# Tuning a nanobody against a DUF7574 domain-containing protein

The starting design is a 113-residue nanobody that sits against its target, a DUF7574 domain-containing protein from an unclassified Microbacterium, using all three CDR loops and part of its framework. The structures and binding effects described here are computed, not measured.

Target sequence: MSTLDDHYIQFEGSDDLDFVPVVDVDLGESYEWDEFHAWYSPSRRAYFWASGAGCSCNSFADDLRSLDDFENGRARADVMAALNRYFDGQYYDRSQQRADALYTVNAFRPTEATR

Starting nanobody: EVQLVESGGGVVQPGGSLRLSCVASRIDDGIGRMAWYRQTPGNQRDWLATINRNGRTNYADSVKGRFTVSRDNAKNTVYLQMNSLRPEDTALYYCRDFKYYYWGQGTLVTVSS

The two are predicted to dock like this:
């Protein structure tokens, strides 16, 4: 499984990151995108996530040019809190997408990520 | 709890300029990536521009070349400089953060002759 390549994220040093996908949320409508993505790094024993928004003229990857552009935390609970805040900030009712995303994060097993 | 407050809206004639501000308060570790949106009645909020922590920006095609977003990290503030305003720019303008996931209350811009 590609780590950051599935989202076309490329920057100096990004090829050396051991990010494993945890959850992908895409709430785009019309010609706009609004996305949240999270990964786990086994070597760092930490979760990394980012969100962004734009239109068809740019992409999620355009805003991610270094590791400092990601948020991070060591616990699954840190991702869950960020994800809930992300959905709380949505203008439209996204209850099903929230439920699906939370289920996905709850199902992720960091000790099995590299096997 | 984080609070975002927009200001600087008002009434201007076509071709005019306005500068909006979005001030973040009750934060300890600075603001992260921020965006400006606008909304007309009966429509969803439209993304206009984003600025990341290091100052890099992206713009919607409808405002590129007319609007400029900037930031002052010492003041936890982002700005939207709007030039060459048109009647279709009339809207409620919001800022949004991508670290704490808050929205401001909006500031109204009216462009009319």
């Amino acid at each position: 499984m590609s780590t950051l390549d599935d989202h076309y994220i490329q920057f100096e040093g990004s090829d050396d990151l051991d990010f494993v996908p945890v959850v992908d949320v895409d709430l785009g409508e019309s010609y706009e995108w609004d996305e949240f993505h999270a990964w786990y790094s086994p070597s760092r024993r930490a979760y990394f996530w980012a969100s962004g928004a734009g239109c068809s003229c740019n992409s999620f990857a355009d805003d991610l040019r270094s590791l400092d552009d990601f948020e991070n935390g060591r616990a699954r609970a840190d991702v869950m809190a960020a994800l809930n805040r992300y959905f709380d900030g949505q203008y439209y009712d996204r209850s099903q997408q929230r439920a699906d995303a939370l289920y996905t994060v709850n199902a992720f097993r960091p000790t099995e990520a590299t096997r | 709890e984080v609070q975002l407050v927009e200001s600087g809206g008002g009434v201007v004639q076509p071709g005019g300029s306005l500068r909006l501000s979005c001030v973040a308060s009750r934060i300890d570790d600075g603001i992260g990536r921020m965006a400006w949106y606008r909304q007309t009645p009966g429509n969803q909020r439209d993304w206009l521009a984003t600025i990341n922590r290091n100052g890099r920006t992206n713009y919607a095609d409808s405002v590129k070349g007319r609007f400029t977003v900037s930031r002052d990290n010492a003041k936890n503030t982002v700005y939207l400089q709007m030039n060459s305003l048109r009647p279709e720019d009339t809207a409620l303008y919001y800022c949004r953060d991508f670290k704490y996931y808050y929205w401001g209350q909006g500031t109204l811009v009216t462009v009319s002759s």

Numbering runs sequentially along each chain, and residues belong to the nanobody unless labelled as the target's.

In CDR3, F98 lies across the target strand S51–A53, Y101 nestles among target F36, S51, R85 and Y86, and R96 forms a salt bridge with target D34. Framework W47 covers target A53–C55. R33 in CDR1 and R53 in CDR2 pair with target D63 and E71, respectively.

Each trial mutates the best design so far, called the reference, and is judged against it.

## Trial 1: F98W

F98 rests on target S51, G52 and A53. With F98W, the binder is expected to bind far less tightly. The variant cannot be placed reliably, so its contacts are unknown. The larger indole may not fit against this strand.

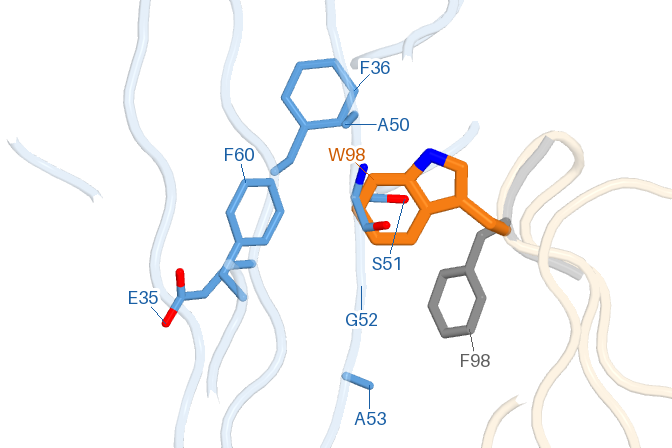
F98W laid onto the earlier design's pose near target F36 and S51–A53, with the old side chain gray, the new one orange and target residues blue. In every panel, a dashed line is a polar contact in that particular model; the text counts only contacts that most of the models share.

## Trial 2: N52T

N52 in CDR2 only grazes target D63. For the N52T variant, predicted affinity declines. Threonine settles against target D63, but framework Q44 loses its hydrogen bond to target Y92. The branched side chain may shift how the nanobody sits.

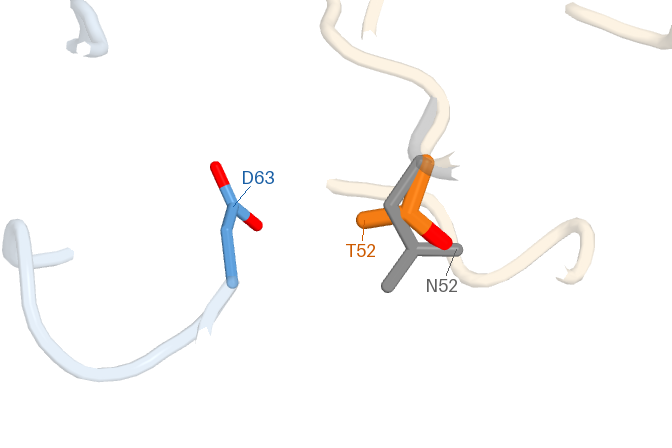
N52T beside target D63.

## Trial 3: N58L

The nanobody's N58, in CDR2, touches the target's N58 and hydrogen-bonds to target D63. Variant N58L is predicted to be strongly affinity-lowering. No dependable bound structure emerges. Leucine's side chain cannot donate a hydrogen bond, which probably deprives the aspartate of a polar partner.

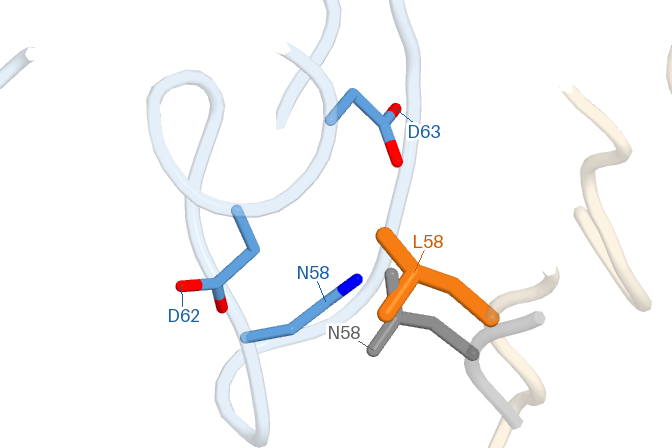
N58L near target N58, D62 and D63.

## Trial 4: T50I

Consider T50I, at a CDR2 position that brushes target A53 and D63. Relative to the reference, computed affinity is neither clearly raised nor lowered. Isoleucine makes only glancing contacts. The F98 backbone gains a hydrogen bond to target S51 while R33 loses one to the backbone of target D63, changes that may cancel. Threonine stays.

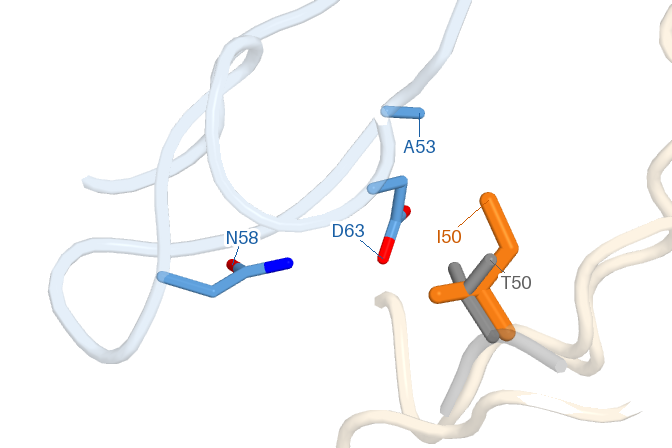
T50I among target A53, N58 and D63.

## Trial 5: Y101F

Y101 contacts target F36, S51, R85 and Y86, with a hydrogen bond to that serine. With Y101F, the binder is expected to bind about as tightly. The ring keeps its neighbours, and although its hydrogen bond disappears, the F98 backbone gains one to target S51. The ring seems to matter more than the hydroxyl. The starting design remains the reference.

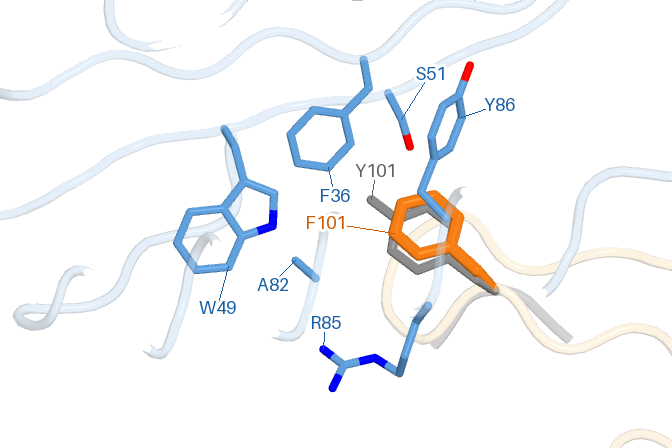
Y101F surrounded by target F36, S51, R85 and Y86.

## Trial 6: G32F

G32 in CDR1 has no consistent contact with the target. For the G32F variant, predicted affinity improves, making it the new reference.

Phenylalanine lies against target D69 and E71. R33 gains a hydrogen bond to the backbone of target D69, while K99 gains a salt bridge to target E71 and a backbone hydrogen bond to target R85. Covering surface that glycine cannot reach apparently helps outweigh the losses, which include R33's salt bridge to target D63.

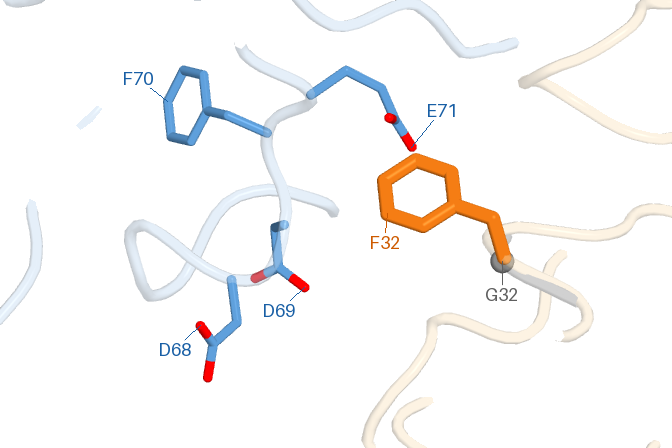
G32F alongside target D68–E71.

## Trial 7: R56Q

R56 in CDR2 hydrogen-bonds to the backbone of target D62 and leans on target R65, another positive charge. Variant R56Q is modelled as strongly affinity-lowering. Glutamine hydrogen-bonds to target R65, but the backbone bond is gone and N52 loses its hold on target D63. Those contacts are plausibly worth more than any relief from repulsion.

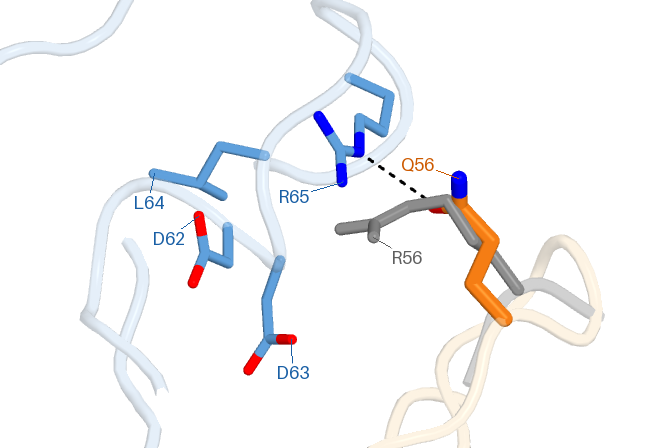
R56Q near target D62, D63 and R65.

## Trial 8: F32R

Consider F32R, which replaces the ring resting on target D69 and E71 with a positive side chain. Relative to the reference, predicted affinity is sharply lowered. The variant's placement is too uncertain to read contacts from. Despite the acidic neighbours, ring packing may count for more here than opposite charge.

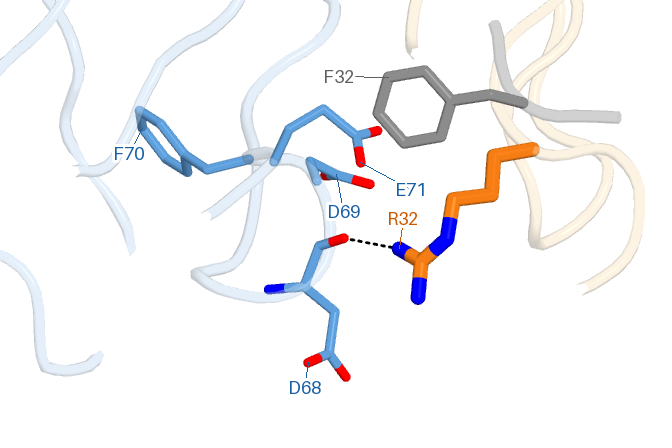
F32R beside target D68–E71.

## Trial 9: F32M

This mutation exchanges the same ring on target D69 and E71 for a flexible hydrophobic chain. With F32M, the binder is expected to bind less tightly. Methionine finds no lasting contact, and N52 loses its hydrogen bond to target D63. The site appears to favor a flat, rigid surface over hydrophobicity alone.

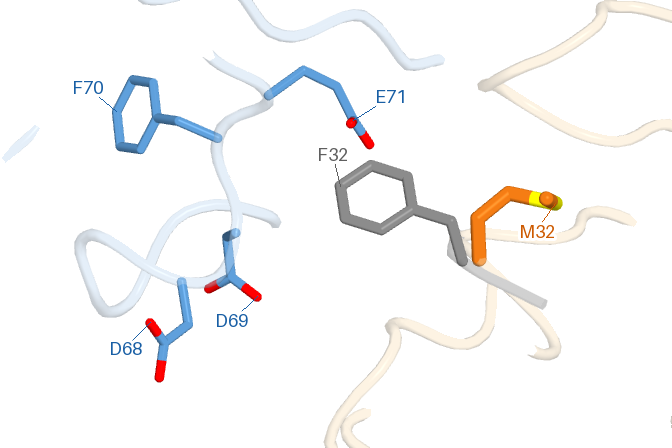
F32M next to target D68–E71.

## Trial 10: Y100K

Y100 in CDR3 only skims target R85. For the Y100K variant, computed affinity declines steeply. Lysine makes equally little contact, and neighbouring K99 loses its backbone hydrogen bond to target R85. The added charge may repel that arginine, or tyrosine may support the loop's shape.

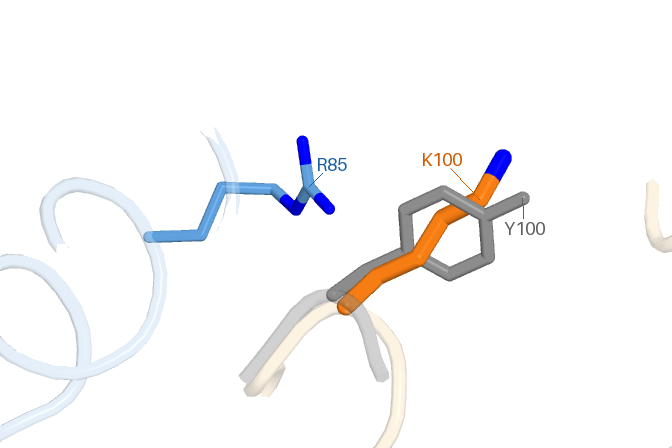
Y100K near target R85.

## Trial 11: T50K

T50 still lies in light contact with target A53 and D63. Variant T50K is predicted to be strongly affinity-lowering. Lysine forms a salt bridge with target D63, but R33 and N58 lose hydrogen bonds to that residue, and F98 loses contact with target S51. Since isoleucine is tolerated, the likely problem is a long, charged chain displacing existing partners.

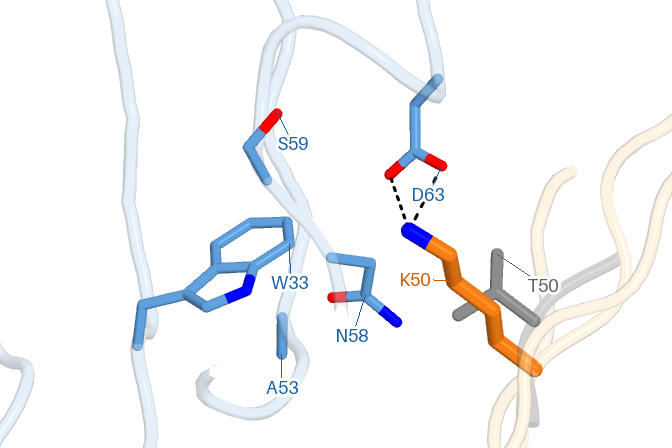
T50K among target A53, N58 and D63.

## Trial 12: R33V

Consider R33V, at an arginine that rests on target D63 and hydrogen-bonds to the backbones of target S51, D63 and D69. Relative to the reference, modelled affinity is lowered. Valine keeps no regular contact, and F32 loses touch with target D69. A short, nonpolar side chain presumably cannot reach or satisfy these polar groups.

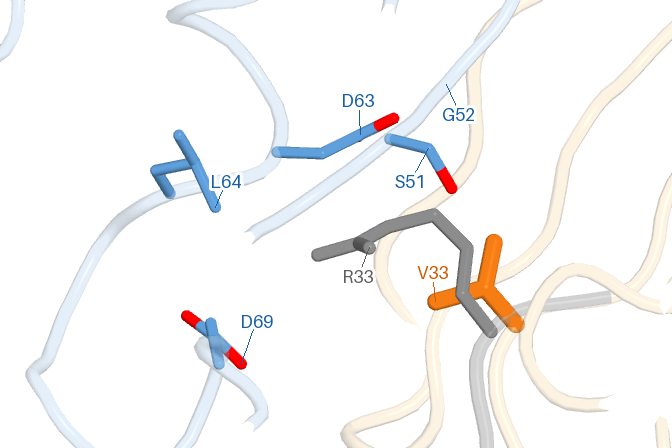
R33V near target S51, D63 and D69.

## Trial 13: R33K

The same arginine, bonded to the backbones of target S51, D63 and D69, now becomes lysine. With R33K, the binder is expected to bind more tightly, and the mutation joins G32F in the reference.

Lysine retains the bond to target S51 and forms a salt bridge with target D63, while N52 lets go of that aspartate. One compact, well-placed charge may serve better here than arginine's wider spread of hydrogen bonds.

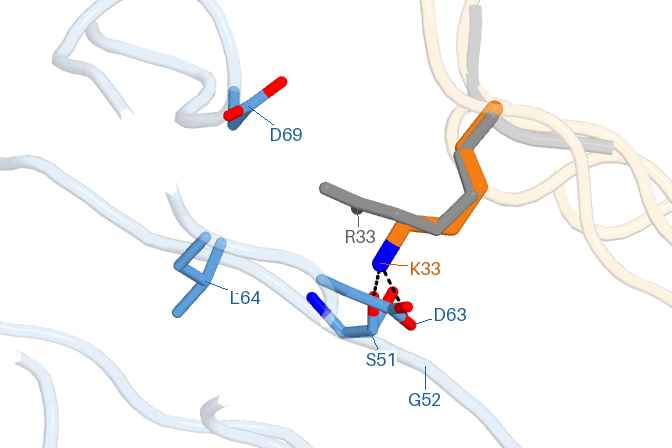
R33K near target S51, D63 and D69.

## Trial 14: K99H

K99 in CDR3 forms a salt bridge with target E71 and bonds through its backbone to target R85. For the K99H variant, predicted affinity improves, and the mutation is carried forward. Histidine lies against target E71, hydrogen-bonds to it and preserves the backbone bond. Its less flexible side chain may cost less to hold in place.

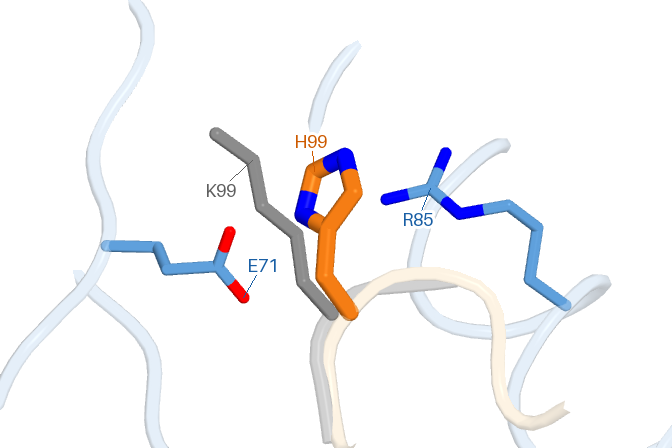
K99H with target E71 and R85.

## Trial 15: F98Y

F98 spans target S51, G52 and A53, and tyrosine adds a hydroxyl to its ring. Variant F98Y is computed to be affinity-lowering. Contact with target A53 is lost, although R96 gains a hydrogen bond to the backbone of target G89. Together with F98W, this suggests a snug site with little tolerance for extra bulk or polarity.

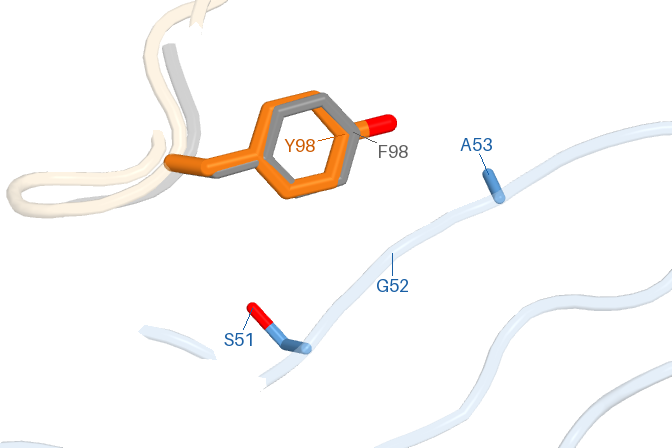
F98Y against target S51, G52 and A53.

## Trial 16: Y59F

Consider Y59F, at a CDR2 residue that scarcely reaches target C57. Relative to the reference, predicted affinity is essentially unchanged. Phenylalanine remains just as peripheral, and N52 gains a hydrogen bond to the backbone of target D63. The hydroxyl seems to contribute little, and the reference keeps tyrosine.

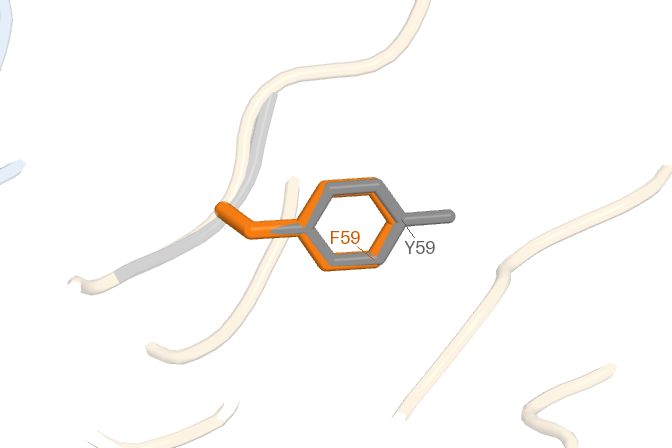
Y59F, with no target residue close enough to be drawn.

## The resulting design: G32F, R33K and K99H

The best design carries G32F, R33K and K99H. It has a confidently modelled interface and is predicted to bind far more tightly than the starting nanobody.

Final sequence: EVQLVESGGGVVQPGGSLRLSCVASRIDDGIFKMAWYRQTPGNQRDWLATINRNGRTNYADSVKGRFTVSRDNAKNTVYLQMNSLRPEDTALYYCRDFHYYYWGQGTLVTVSS

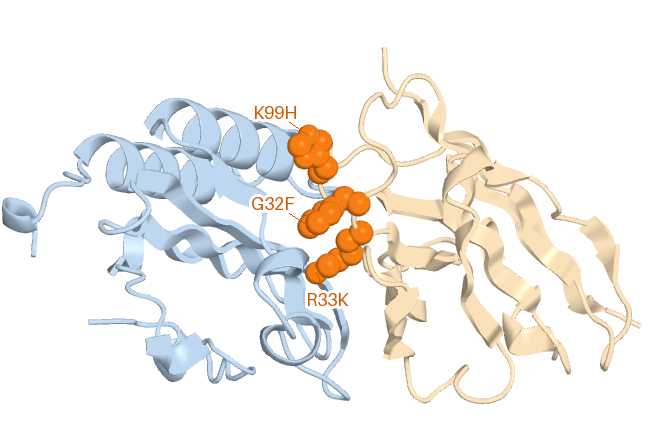
The final complex, with the target pale blue, the binder pale orange and the side chains from G32F, R33K and K99H as orange spheres.

## What this target wants from a binder

The predictions favor aromatic packing along target S51–C55, supplied by W47 and F98, with phenylalanine the best residue tried at 98. Position 101 accepts either tyrosine or phenylalanine against target R85 and Y86. Near target E71, the preference is for rings: phenylalanine at 32 and a hydrogen-bonding histidine at 99.

Around target D63, the predictions favor a polar network, with lysine at 33 for a salt bridge, asparagine at 58 for a hydrogen bond and arginine at 56 to reach the target backbone. R96's salt bridge to target D34 persists, though neither R96 nor W47 is tested by mutation.

The models disfavor enlarging F98, placing hydrophobic side chains at 33 or 58, and trading R56 for glutamine. They also disfavor added positive charge at 32, 50 or 100. Even beside an acidic target residue, a new salt bridge can cost more in displaced contacts than it returns.